Side-chain replacements in a minibinder against RNase III inhibitor

The target is RNase III inhibitor, or possibly one domain of it: MEIQLYRGDITTLHVDAIVNAANPSLLGGGGVDGAIHEAAGPSLLAACREVRAQRYPDGIPSGIAVATKAGALDAKWVIHTAAPNLALIKPNPKILSDCFVNSLYVAARHDAHSIAFPAIGAGAFGWEPQQVADIAHEAIERWIDTNKHISPIHKIVLVAHTDEVQAAFERAFGLDAIEEVAA

The starting binder is: DDNDPNDPEELVVAFDKRLAELVVEARRTGDVAAAKKALEKHRDRLKAEKEFPDDEISKVFRKKMRRLKRLFQ

Predicted structure:
Amino acid sequence: MEIQLYRGDITTLHVDAIVNAANPSLLGGGGVDGAIHEAAGPSLLAACREVRAQRYPDGIPSGIAVATKAGALDAKWVIHTAAPNLALIKPNPKILSDCFVNSLYVAARHDAHSIAFPAIGAGAFGWEPQQVADIAHEAIERWIDTNKHISPIHKIVLVAHTDEVQAAFERAFGLDAIEEVAA
Amino acid sequence: DDNDPNDPEELVVAFDKRLAELVVEARRTGDVAAAKKALEKHRDRLKAEKEFPDDEISKVFRKKMRRLKRLFQ
Repeated sequence: MEIQLYRGDITTLHVDAIVNAANPSLLGGGGVDGAIHEAAGPSLLAACREVRAQRYPDGIPSGIAVATKAGALDAKWVIHTAAPNLALIKPNPKILSDCFVNSLYVAARHDAHSIAFPAIGAGAFGWEPQQVADIAHEAIERWIDTNKHISPIHKIVLVAHTDEVQAAFERAFGLDAIEEVAA
Repeated sequence: DDNDPNDPEELVVAFDKRLAELVVEARRTGDVAAAKKALEKHRDRLKAEKEFPDDEISKVFRKKMRRLKRLFQ
């Protein structure tokens, strides 16, 4: 299993699955969610509307992950997951951990060999970047320990959009950031 | 087999989480028969929860049981 820390824009990566820190509505939003929808083009929103109509008419529950086709992104899949919004509810680290774990299981189900994660919850949803990074590290390491013999995933990329997120991921994972992801 | 896009995603993930645990335990103990029984019990629990149709649960279960058997043949 390879784990990399990339400083840059998640929408430019070549990976099999890109994780979206999604608005629970699945209808887009600001931040990385808005950037992913913009780069993927309108087919991403159409796919998200289909998921809402078929299974999640009130939006996705926090911690659940769902896949759509990736539109114009250089990926096969976008995996949408929503952190608990700390402006609205008490922090539950288990639910944020589930965002990482469930995204890995969904990616593996779709035969993804590589997956890229933003700092899920660190933006408008109010989680501190170091807390996100520590939860991500524990969740990803536990998933690897359980799944390393049976999963198609062999590369995990953590994506830092800001200096603060980069420093948090560097500390949690014991990694140095790179500005170029090897294929 | 495991990549059927028509299978409900949450149901497949619920099985894959349980399967991953059972594989780790069976590798540690050598008791594959216990892993098979535990997967059957997981199927029965999911049916009792009634969040998915029984025929969809049975379909996904058969795929995951085949995978469990392949991992230990």

All structures and binding outcomes here are computed, not measured.

Round 1 makes the replacement Lys17His in the starting binder, our first template, and predicted binding is much weaker. Lys17, on the binder's first helix, hydrogen bonds to target Asn102 and lies against target Tyr105. The variant cannot be placed reliably on the target. Histidine, shorter and usually uncharged, may be unable to make both contacts.

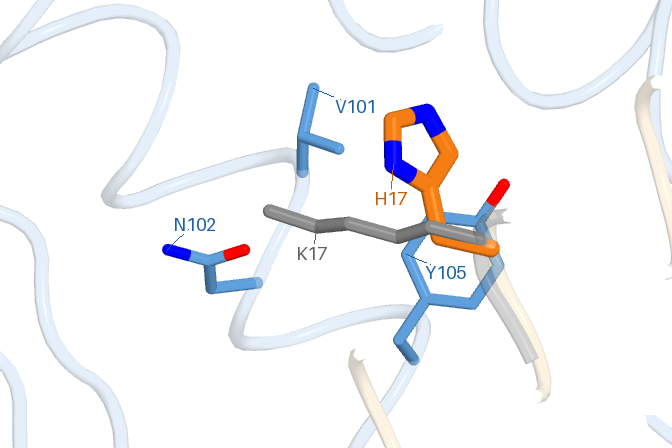
Lys17His is overlaid on the template's pose near target Asn102 and Tyr105, with the old side chain gray, the new one orange and target residues blue. In every panel, a dashed line is a polar contact in that particular model; the discussion ignores those that don't recur across predictions.

Round 2 combines Asp16Arg with Val24Ala, and the pair is computed to be highly unfavorable. In the template's first helix, Asp16 rests on target Tyr105 and Val24 on target Thr146. The variant's position is uncertain, and the charge reversal cannot be separated here from the loss of nonpolar bulk.

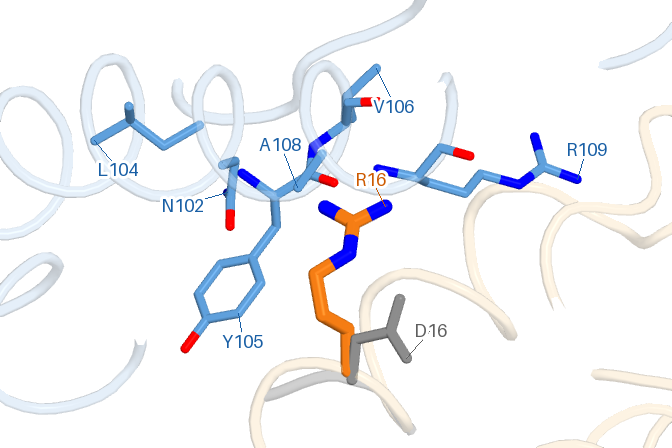
Asp16Arg is overlaid on the template's pose near target Tyr105 and Arg109.

With Lys17Arg in round 3, the binder is predicted to bind better. Arginine keeps the contacts with target Asn102 and Tyr105 and adds a salt bridge to Asp98 on the same target helix, while binder Ala20 settles against Tyr105. Its long reach and broad charged tip seem to outweigh the like charge of nearby target Lys94. This variant becomes the template.

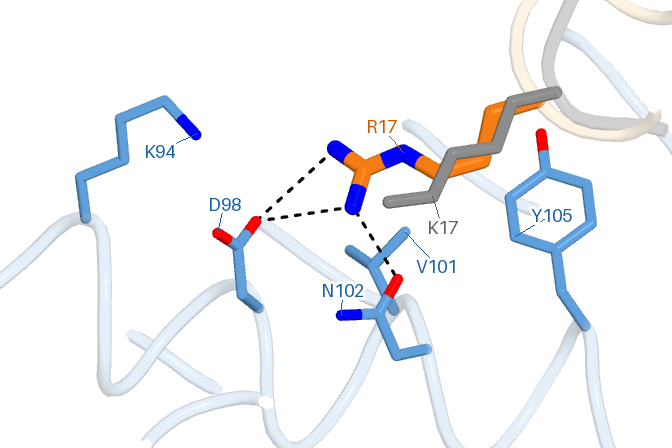
Lys17Arg is shown with target Lys94, Asp98, Asn102 and Tyr105.

Round 4 introduces Asp16Tyr, Arg17Asp and Val23Glu, and the design ranks far worse. No dependable pose emerges. A short, negative side chain at position 17 would forfeit the salt bridge and might repel target Asp98. However, the bulky ring beside target Tyr105, or the charge where Val23 grazed target Ile150, could also contribute.

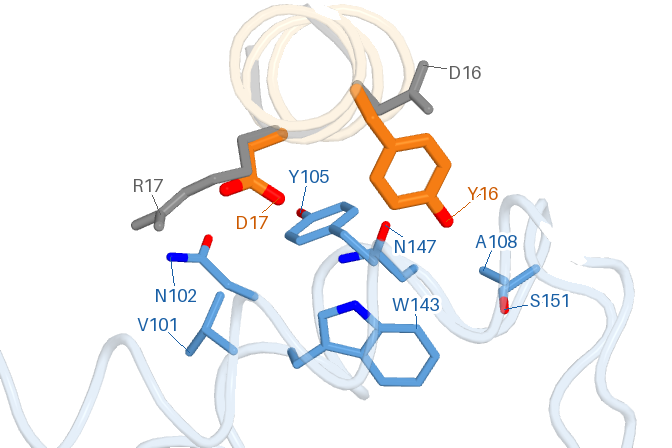
Arg17Asp and Asp16Tyr are overlaid on the template's pose near target Asn102 and Tyr105.

Asn3Met and Val13Lys follow in round 5, and predicted binding weakens sharply. Asn3, in the binder's opening loop, hydrogen bonds to the backbone of target Arg109, while Val13 sits against target Tyr105. The variant has no convincing placement. Methionine lacks the amide for that bond, and lysine brings charge to a nonpolar contact, so either may be responsible.

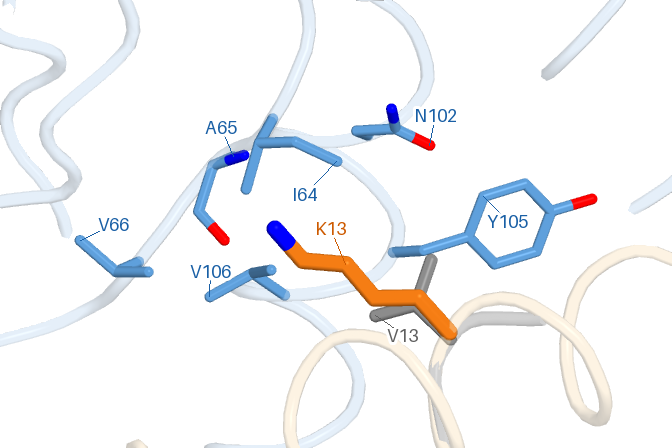
Val13Lys is overlaid on the template's pose near target Tyr105 and Val106.

In round 6, Arg67Met ranks worse. From the binder's third helix, Arg67 hydrogen bonds to the backbone of Ile150 in a target loop, whereas methionine makes no lasting contact. The position appears to benefit from a hydrogen bond donor, which methionine's side chain lacks.

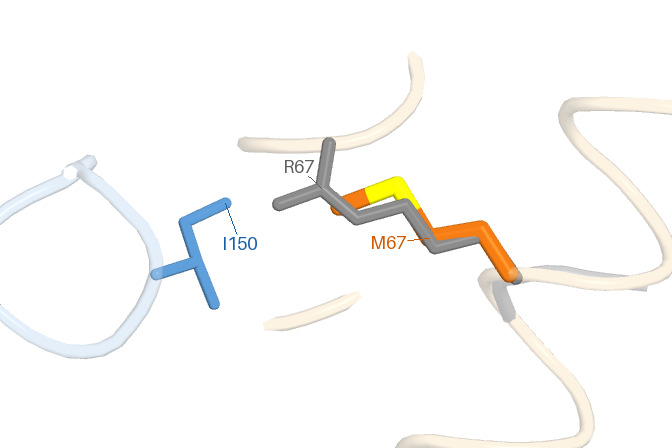
Arg67Met is shown with target Ile150.

Round 7 tests Phe52Thr, which is predicted to bind much worse. Neither residue at this binder loop position touches the target consistently, and the only gain is binder Arg17 leaning on target Val101. The contacts do not explain the decline.

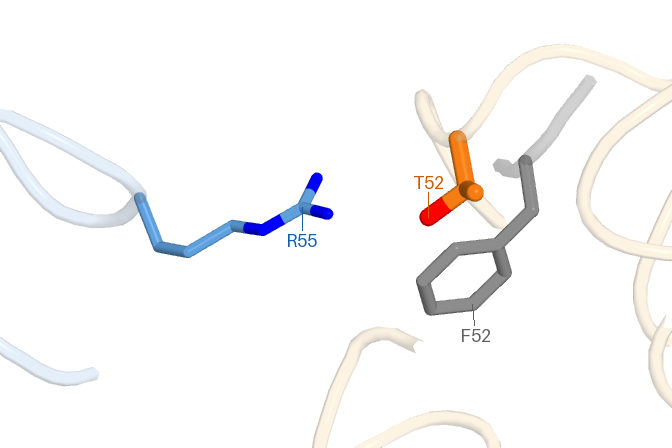
Phe52Thr is shown with target Arg55.

Round 8 pairs Asp7Glu with Glu9Val, and computed binding is far weaker. The variant lacks a trustworthy pose. Binder Asp7 only brushes target Arg109, but Glu9, early in the first helix, forms a salt bridge with it. Glu9 also hydrogen bonds to target His110 and the Ala67 backbone, and lies against Val106. Valine cannot supply those polar interactions, making it the likelier cause.

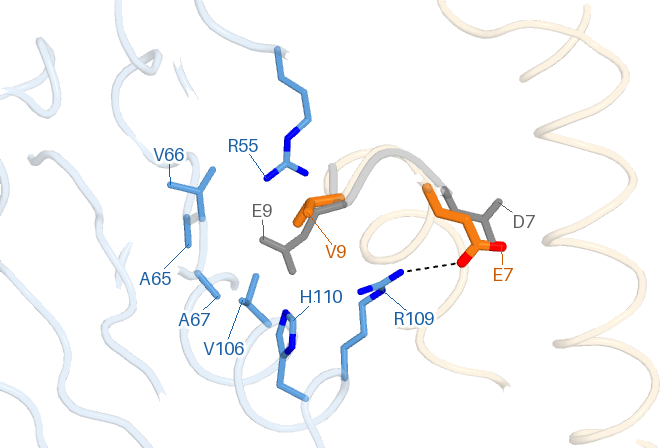
Glu9Val and Asp7Glu are shown with target Arg55, Ala67, Arg109 and His110.

Asp16Gly, alone in round 9, is computed to be strongly unfavorable. Glycine removes the side chain that rests on target Tyr105, and the variant's placement is unreliable. It may also loosen the helix. Arginine and tyrosine here accompanied similar declines, but this round isolates the position.

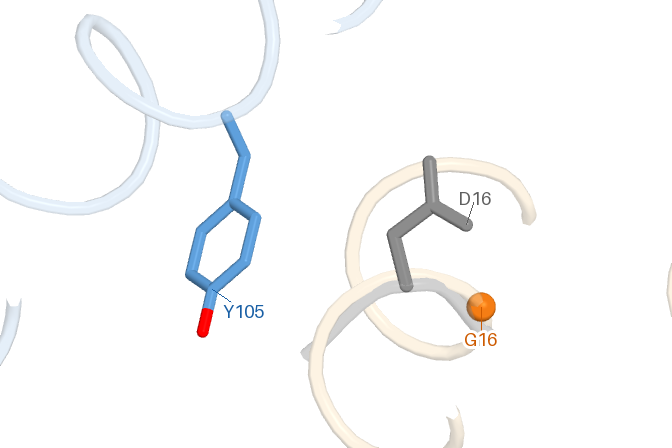
Asp16Gly is overlaid on the template's pose beside target Tyr105.

In round 10, Phe52Ile ranks far worse. The template's phenylalanine has no persistent target contact to lose, yet the variant cannot be positioned with confidence. Since both threonine and isoleucine fare poorly, the aromatic ring may support the binder's own fold.

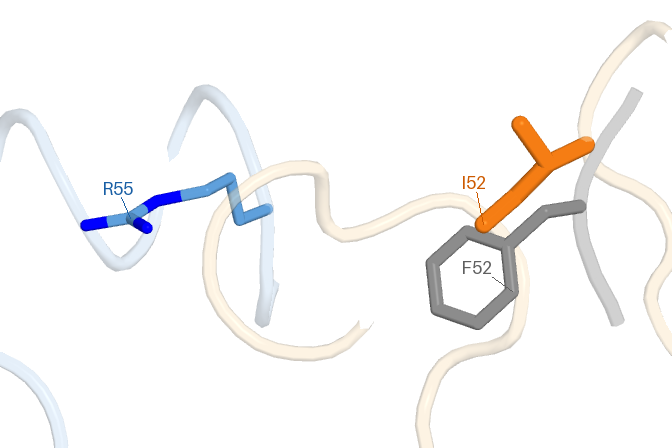
Phe52Ile is shown with target Arg55.

Round 11 joins Arg17Lys to Arg45Glu, and predicted binding is weaker. Lysine retains the contacts with target Asn102 and Tyr105 but loses the bridge to Asp98. Binder Ala20 leaves Tyr105, while binder Glu10 gains packing against target Tyr56. This largely undoes round 3, although position 45, on the second helix and without steady target contact, may also matter.

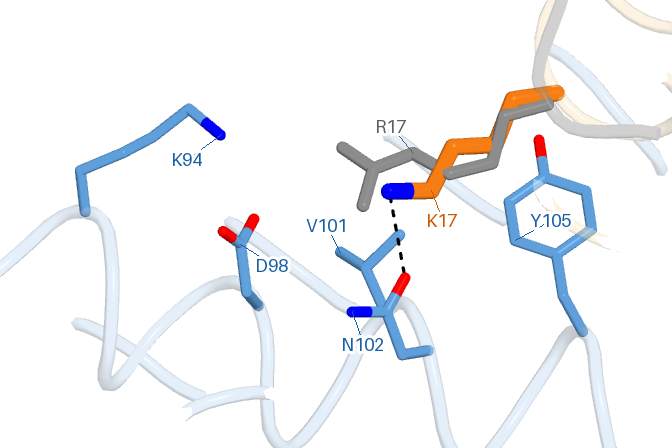
Arg17Lys is shown with target Lys94, Asp98, Asn102 and Tyr105.

Round 12 makes Asp7Glu and Glu51Lys, and the binder is predicted to bind better. Glu7 lightly touches target Arg55 as well as Arg109, and loop position 51 has no stable target contact before or after. The clearer gains are indirect: binder Asn6 makes a backbone hydrogen bond to Arg55, and binder Pro8 packs against that residue. The opening loop may be better seated, but neither replacement can be credited alone. Both enter the template.

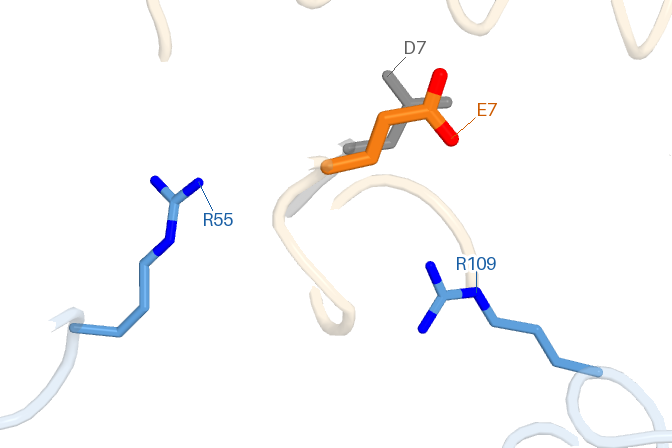
Asp7Glu is shown with target Arg55 and Arg109.

Ala20Gly, Arg27Glu and Leu71Tyr together make round 13, which ranks much worse. Gly20 gives up target Tyr105 and only skims Thr146, Asn147 and Ile150. Glu27 loses a faint contact with target His149, while Tyr71 still packs against Ile150. Farther off, binder Asn6 and Pro8 release Arg55, and Glu9 loses its packing on Arg109. The binder may have shifted, though no single cause is isolated.

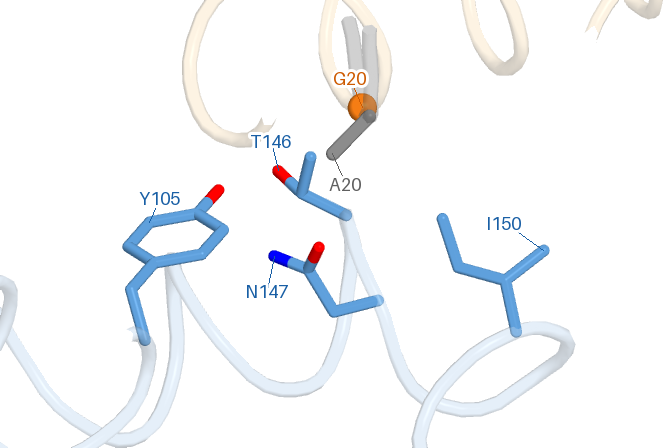
Ala20Gly is shown with target Tyr105, Thr146, Asn147 and Ile150.

Round 14 applies Glu7Asp and Arg17Lys, and predicted binding is about the same. Asp7 makes a backbone hydrogen bond to target Arg109, but the Asp98 bridge disappears, as do the bonds from binder Asn3 to Arg109 and Asn6 to Arg55. Arginine at position 17 is therefore not essential in every setting. This variant differs from the start only by Glu51Lys, suggesting that Lys51 helps in a way the contacts do not reveal. The template stays unchanged.

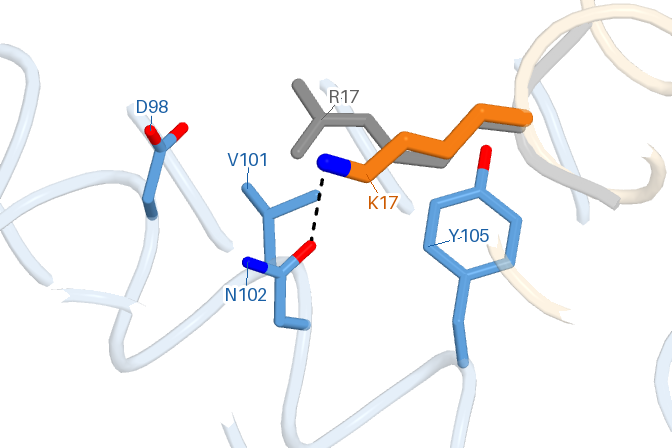
Arg17Lys is shown with target Asp98, Asn102 and Tyr105.

Round 15 brings Pro8Asp, Val24Ala and Lys41Ala, and predicted binding is stronger. Asp8 preserves the packing against target Arg55 and adds a salt bridge to it. Ala24 now hardly reaches target Thr146, and position 41, on the second helix, makes no consistent target contact either way. The new charge pair is a plausible but unisolated explanation. Val24Ala is tolerated here, which points toward Asp16Arg as the problem in round 2. All three replacements are carried forward.

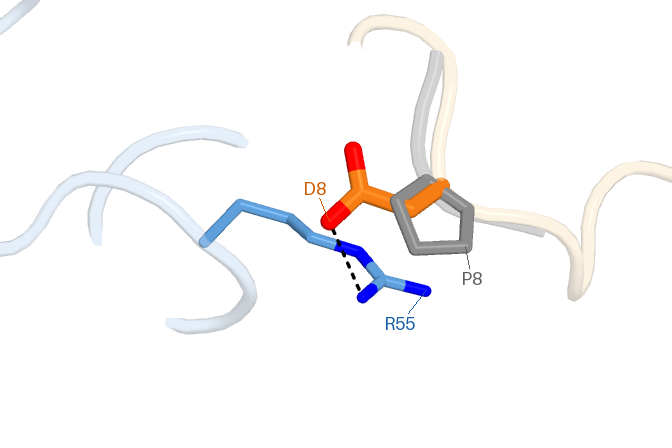
Pro8Asp is shown with target Arg55.

In round 16, Glu7Pro is computed to be very unfavorable. Proline still brushes target Arg109 but loses the light contact with Arg55, too small a change to explain the outcome. Because aspartate and glutamate both serve here, the loop may need negative charge or a less constrained backbone.

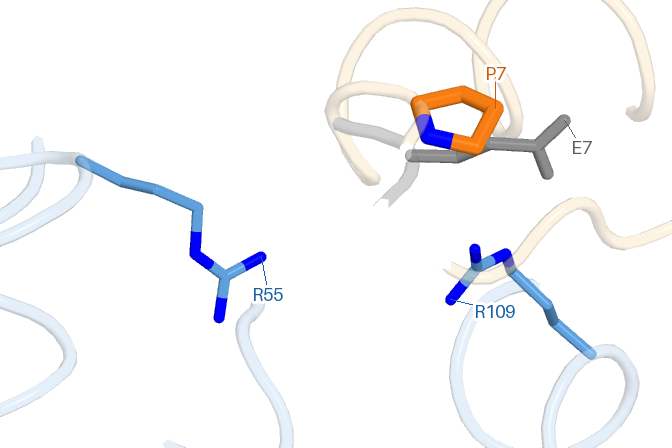
Glu7Pro is shown with target Arg55 and Arg109.

The best design is that of round 15, carrying Asp7Glu, Pro8Asp, Lys17Arg, Val24Ala, Lys41Ala and Glu51Lys. It ranks far better than the start, and its interface is predicted with confidence.

Its sequence is: DDNDPNEDEELVVAFDRRLAELVAEARRTGDVAAAKKALEAHRDRLKAEKKFPDDEISKVFRKKMRRLKRLFQ

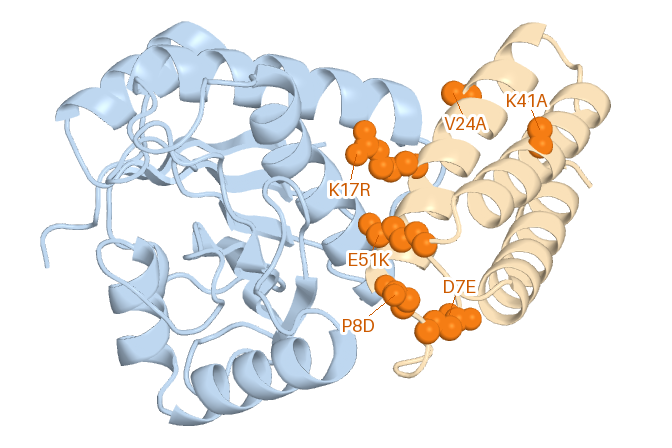
The final complex is shown with the target pale blue, the binder pale orange and side chains that differ from the start as orange spheres.

Against this target, the predictions favor acidic residues at binder positions 7 to 9, with Asp8 pairing with target Arg55 and Glu9 engaging Arg109, His110 and the Ala67 backbone. Along the target helix bearing Tyr105, they favor compact nonpolar side chains at binder positions 13 and 20. Position 17 suits a long, positive hydrogen bond donor facing Asn102: arginine also reaches Asp98, though lysine can suffice. At the target's Ile150 loop, the favored design offers a donor, Arg67, for the backbone and Leu71 for packing.

The predictions also favor keeping binder Asp16 and Phe52, although neither is a prominent contact in the final model. They argue against proline at 7, glycine at 16, histidine at 17, threonine or isoleucine at 52, and methionine at 67. Valine at 9, lysine at 13, aspartate at 17 and glycine at 20 are also suspect, but were tested only alongside other replacements.